This site asks a binder to cover aromatic rings, prolines and valines while accommodating the charged aspartate and lysine side chains among them. Burying nonpolar surface is generally favorable, but stripping water from a charge is costly unless a polar partner takes its place. The target is a bacterial Activator of Hsp90 ATPase homologue 1/2-like C-terminal domain-containing protein, and the binder is a nanobody of 120 residues.

Target sequence: MNQNNEANKIATQVGECEIVITRVFDTPRDLVFDAWTKEENLSKWWGPLGFTMTSEKFDLKPGGTWQFIMHGPDGVDFPNTNVFVEVVQLERIVFKHTVFPHFLATAIFEDLDGKTKLTYRTVFEETTAVFDKVKTYAVPGAEQTMDRLEEHLASMSSQ

Starting nanobody: EVQVVESGGGLVQPGGSLRLSCAASGFTFDQFLFAFGWYRQAPGNQHERVAIIPKYGNPTYPDSVKGRFTISRDNAKNTGYLQMNSLKSEDTAVYYCAAQLNPLKPFDYWGQGTQVTVSS

Every structure here is predicted, and every effect comes from a computed assessment of the interface, not a measurement. Numbering runs sequentially along each chain and follows no antibody scheme. Substitutions are always in the binder, and each round starts from the parent, the best design so far.

## Round 1: K105R

Binder K105, in CDR3, only grazes target D74. Introducing K105R is predicted to lower binding. The variant has no reliably modelled pose, so contacts cannot explain why a substitution that keeps the charge is unwelcome. The starting design remains the parent.

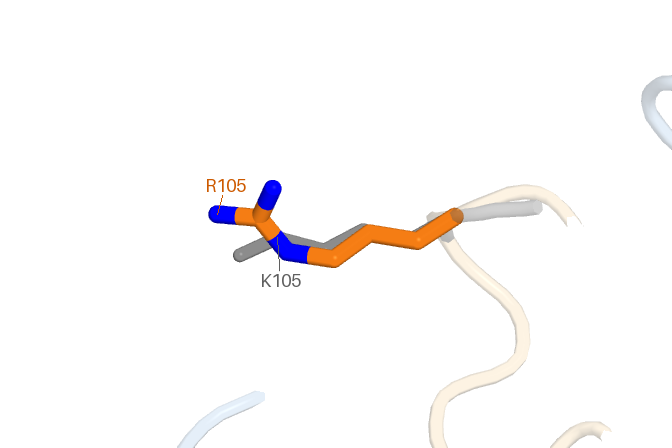
Close-up of K105R, with the old side chain gray and the new one orange; target residues, blue in other close-ups, are too distant to be drawn. Throughout, dashed lines are the polar contacts of just the one model drawn; some don't hold up in repeat predictions, and the text doesn't count them.

## Round 2: Y56S

In CDR2, binder Y56 rests against target P79. It would seem that Y56S leaves predicted affinity lower. Serine hardly reaches the proline, which suggests that the broad face of the aromatic ring supplies useful packing. The parent keeps Y56.

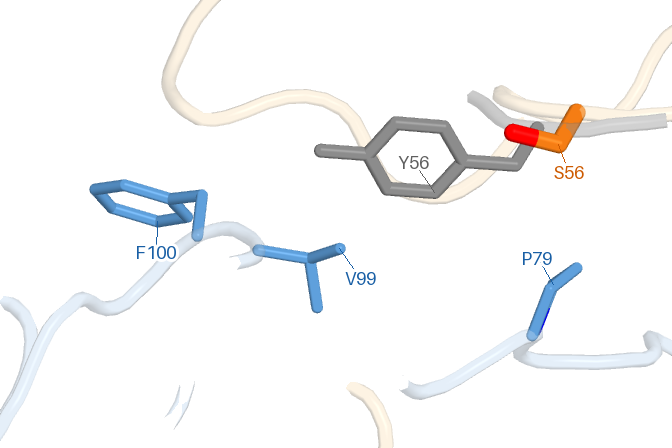
Y56S beside target P79, V99 and F100.

## Round 3: F32Y and F34S

Both positions lie in CDR1. Binder F32 contacts target F100, V130 and K133, while binder F34 meets three target rings, F78, F100 and Y137. With F32Y and F34S in place, the binder is expected to underperform the parent.

No dependable pose emerges. Removing a ring from the aromatic cluster is a plausible cause, though the added hydroxyl at binder position 32 may also matter. Neither substitution is kept.

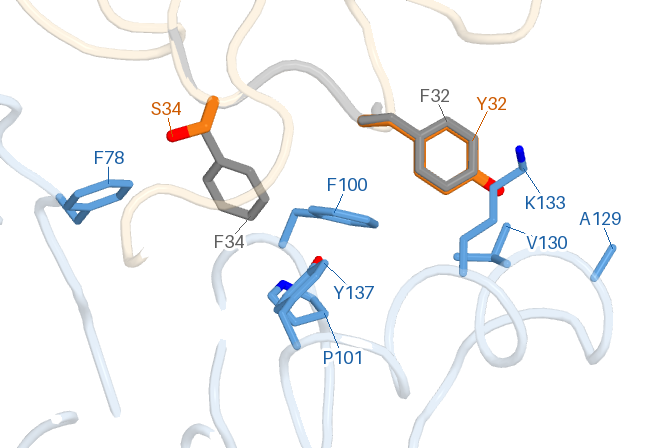
F32Y and F34S laid onto the parent's pose, near target F78, F100, V130, K133 and Y137.

## Round 4: P106R and F107Y

In CDR3, binder P106 brushes target D74, and binder F107 lightly touches target D74 and V76. The computed verdict on the P106R and F107Y variant is a roughly equivalent binder.

Both new side chains lie against target D74, the arginine forms a salt bridge with it, and binder Y39 adds a hydrogen bond to it. The cost of desolvating these groups may cancel what they gain. The parent is unchanged.

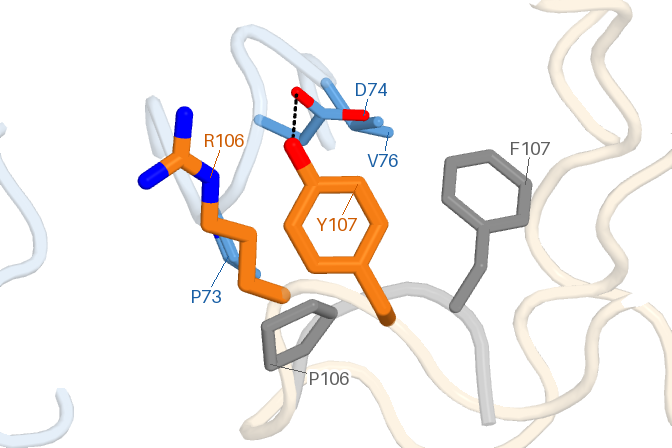
P106R and F107Y with target P73, D74 and V76.

## Round 5: Q100F and L101F

Binder Q100 skims target V76 and F78, and its CDR3 neighbor L101 skims target Y137. Status of Q100F with L101F: predicted affinity greatly diminished versus the parent. The variant cannot be placed with confidence. Two bulky rings may crowd the interface or distort the loop, and the pair is dropped.

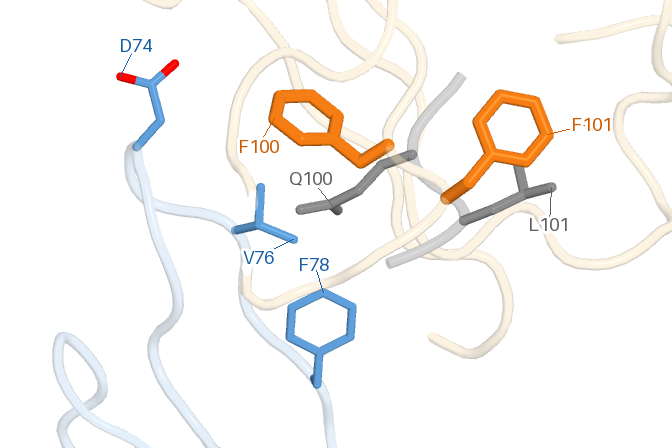
Q100F and L101F near target D74, V76 and F78.

## Round 6: F32L and K55R

Binder F32 sits against target F100, V130 and K133, while binder K55, in CDR2, just reaches target F100. Introducing F32L and K55R is predicted to raise binding.

The leucine keeps only the contact with target K133, but the arginine now lies against target F100. Binder Y56 also gains packing with that residue and a hydrogen bond to its backbone, as binder Q31 loses its packing there. Arginine's flat, charged end suits an aromatic face, and the smaller leucine may let CDR2 settle closer, although the two effects are not separated. Both substitutions enter the parent.

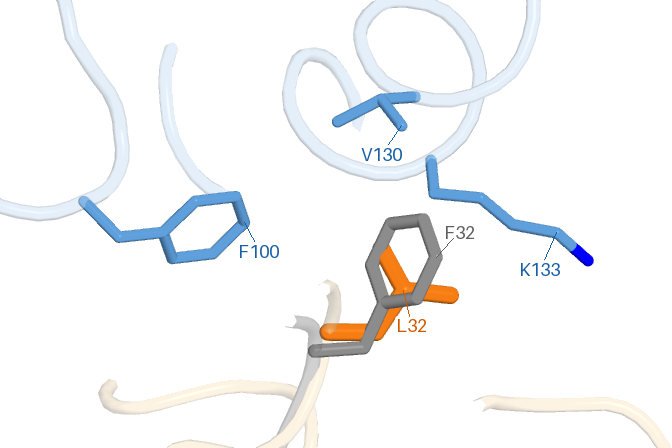
F32L with target F100, V130 and K133.

## Round 7: N102W and L104V

In CDR3, binder N102 contacts target Y137, and binder L104 nestles among target P48, Y137, P140 and G141. It would seem that N102W and L104V leave modelled affinity far lower. There is no trustworthy pose to inspect. Tryptophan may be too large, valine too short, or both, and the parent keeps its residues.

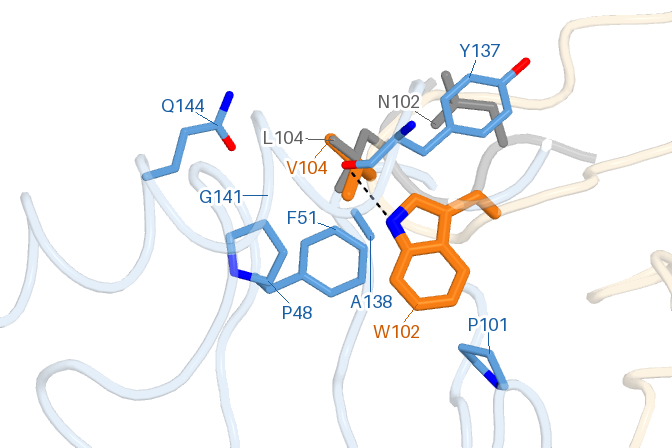
N102W and L104V near target P48, F51, Y137 and G141.

## Round 8: L32F and F36M

In CDR1, binder L32 leans on target K133, while binder F36 has no consistent partner on the target. With L32F and F36M in place, the binder approximately matches the parent in predicted binding.

The restored ring touches target V130 as well as K133, and the methionine makes no lasting contact. Binder position 32 appears to accept either leucine or phenylalanine, hinting that K55R matters more in round 6. The parent stays.

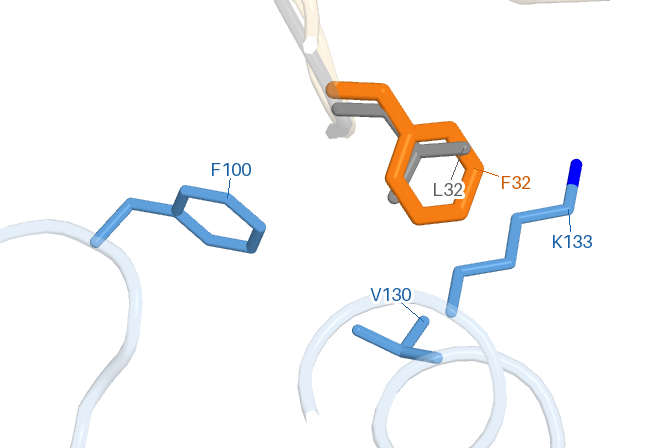
L32F with target F100, V130 and K133.

## Round 9: L32F and R55L

Binder L32 contacts target K133, and binder R55 lies against target F100. For the L32F and R55L variant, the computed verdict is an impaired binder.

The phenylalanine again reaches target V130 and K133, but the new leucine scarcely meets target F100, and binder N102 loses its packing with target Y137. Since L32F is tolerated alongside F36M, losing the arginine is the likelier cause. Neither change carries forward.

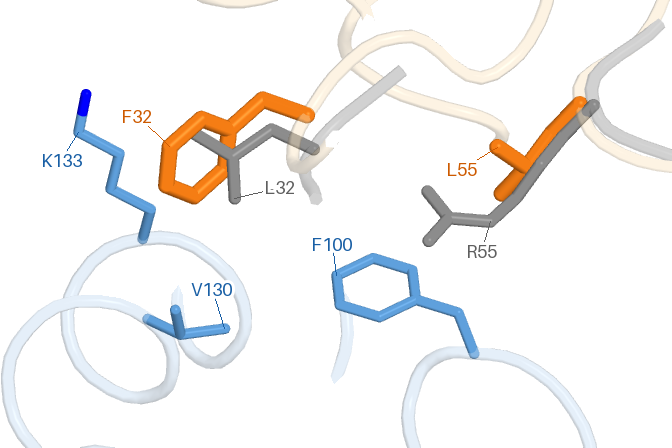
L32F and R55L beside target F100, V130 and K133.

## Round 10: L33V and Q100L

Binder L33, in CDR1, makes no stable target contact, and binder Q100 only skims target V76 and F78. Status of L33V with Q100L: predicted affinity improved over the parent.

The valine stays out of contact, whereas binder L100 packs against both of those strand residues. Replacing a polar amide with hydrocarbon plausibly suits this nonpolar patch, and leucine may fit where the phenylalanine of round 5 might not. An indirect contribution from L33V remains possible. Both join the parent.

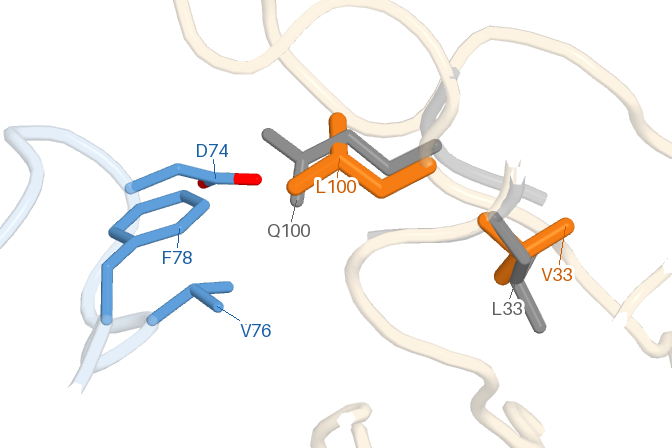
Q100L and L33V, with target D74, V76 and F78.

## Round 11: L104I

In this parent, binder L104 touches target P48, F51, Y137, P140 and G141. Introducing L104I is expected to lower binding. Isoleucine loses target F51 and G141 while keeping the rest. The two side chains are isomers, so shape is the likely issue: branching next to the backbone seems to fill this hollow less well. Leucine stays.

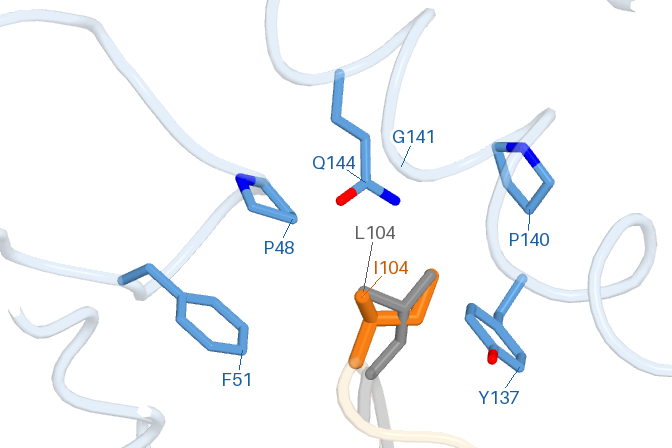
L104I among target P48, F51, Y137, P140 and G141.

## Round 12: L32V and F107Y

Binder L32 rests on target K133, and binder F107 now rests on target V76. It would seem that L32V and F107Y leave predicted affinity lower.

The valine contacts target F100 and V130 instead, and the tyrosine has no steady partner. Binder P106 gains packing with target D74, while binder L104 loses target G141. F107Y also appears in the neutral pair of round 4, so any cost from it may depend on its neighbors, and the valine could equally be responsible. Both are dropped.

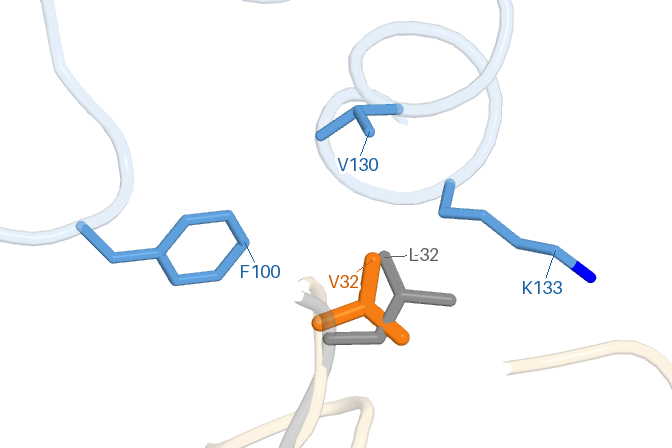
L32V with target F100, V130 and K133.

## Round 13: P106G

Binder P106 makes only glancing contact with target D74. With P106G in place, the binder is predicted to outperform the parent.

Glycine itself merely brushes target P73 and D74, but the adjacent binder F107 gains packing against D74. Arginine also removes the proline in round 4, alongside F107Y and without net gain, so the benefit may come from glycine's particular backbone freedom. P106G enters the parent.

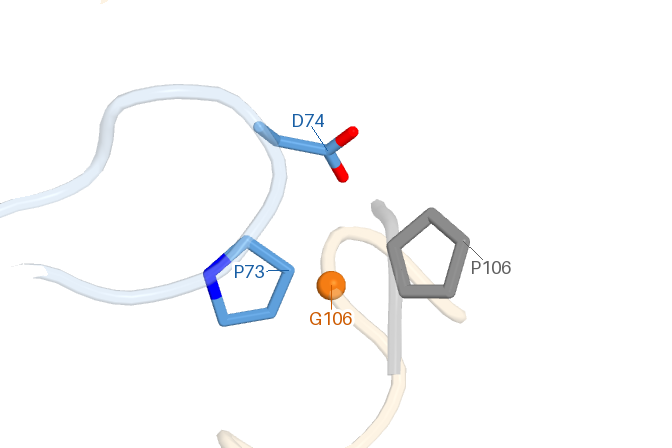
P106G beside target P73 and D74.

## Round 14: F27Y

Binder F27, in CDR1, has no persistent contact with the target. The computed verdict on F27Y is an essentially equivalent binder. Tyrosine reaches target A129, but this small peripheral contact apparently adds little. The substitution is not kept.

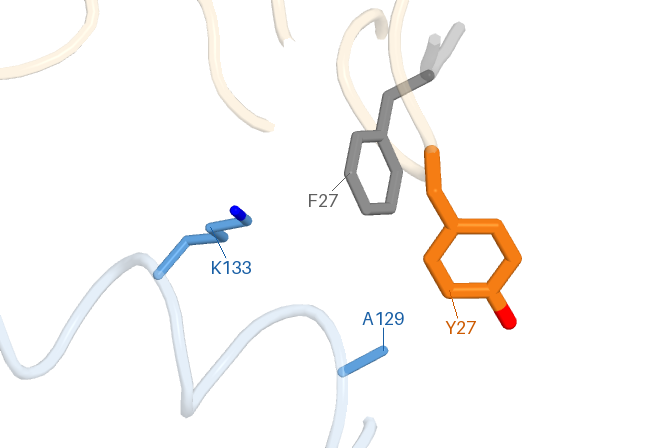
F27Y near target A129 and K133.

## Round 15: Q31M and Y56F

Binder Q31, in CDR1, grazes target F100. Binder Y56 packs against target P79 and V99 and hydrogen bonds to the backbone of target F100. Status of Q31M with Y56F: predicted affinity diminished versus the parent.

The methionine remains a marginal contact, and the phenylalanine retains only target P79. Binder F34 loses target P101 and binder R55 loses target F100, although binder L104 gains target F51. The missing hydroxyl probably helps position CDR2, but Q31M cannot be excluded as a cause. The parent stands.

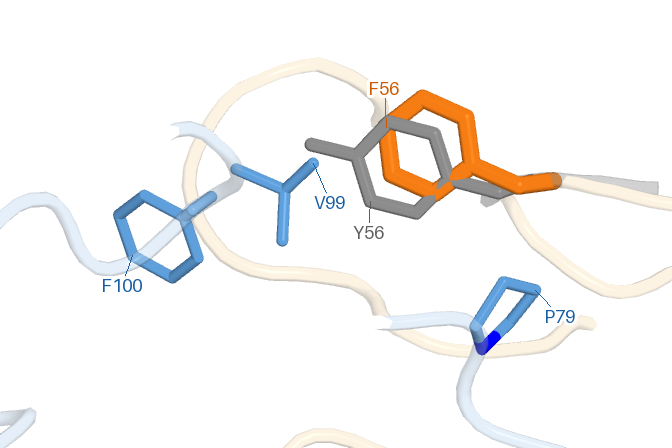
Y56F with target P79, V99 and F100.

## The resulting design

The best design is the parent from round 13, carrying F32L, L33V, K55R, Q100L and P106G. Its interface is confidently modelled, and its predicted binding is far better than that of the starting nanobody.

Final sequence: EVQVVESGGGLVQPGGSLRLSCAASGFTFDQLVFAFGWYRQAPGNQHERVAIIPRYGNPTYPDSVKGRFTISRDNAKNTGYLQMNSLKSEDTAVYYCAALLNPLKGFDYWGQGTQVTVSS

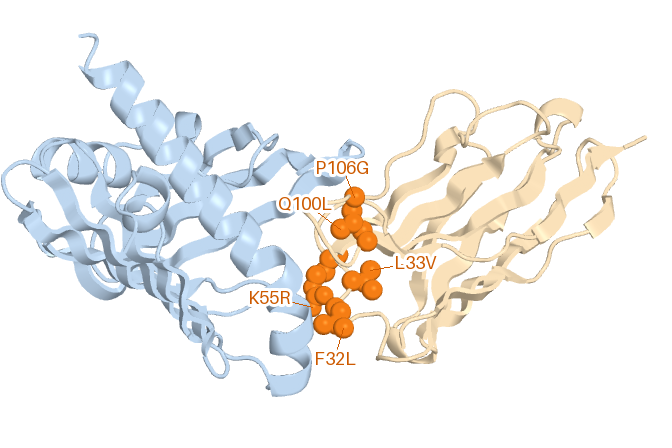
The final complex, with the target pale blue, the binder pale orange and the side chains that differ from the start as orange spheres.

The predictions favor closely fitted nonpolar side chains over the target's rings. Binder F34 and P103 both span target F78 and Y137, with binder N102 also against Y137. Leucine is favored at binder position 100, over target V76 and F78, and at binder position 104, between target P48 and the helix bearing Y137. Binder position 32 appears to take leucine or phenylalanine against target V130 and K133.

Around target F100, the favored binder residues are R55, for packing, and Y56, whose ring and hydroxyl both find partners. Near target D74, the predictions prefer a flexible binder G106 followed by F107, which covers target D74 and V76 and hydrogen bonds to the aspartate through its backbone. An added salt bridge there brings no evident gain.

The predictions argue against Y56S, L104I and K105R individually, conservative as the last two look. With less certainty, because the evidence comes from paired substitutions, they also disfavor removing the binder's ring at 34, arginine at 55 or hydroxyl at 56, and placing large aromatics at binder positions 100 to 102.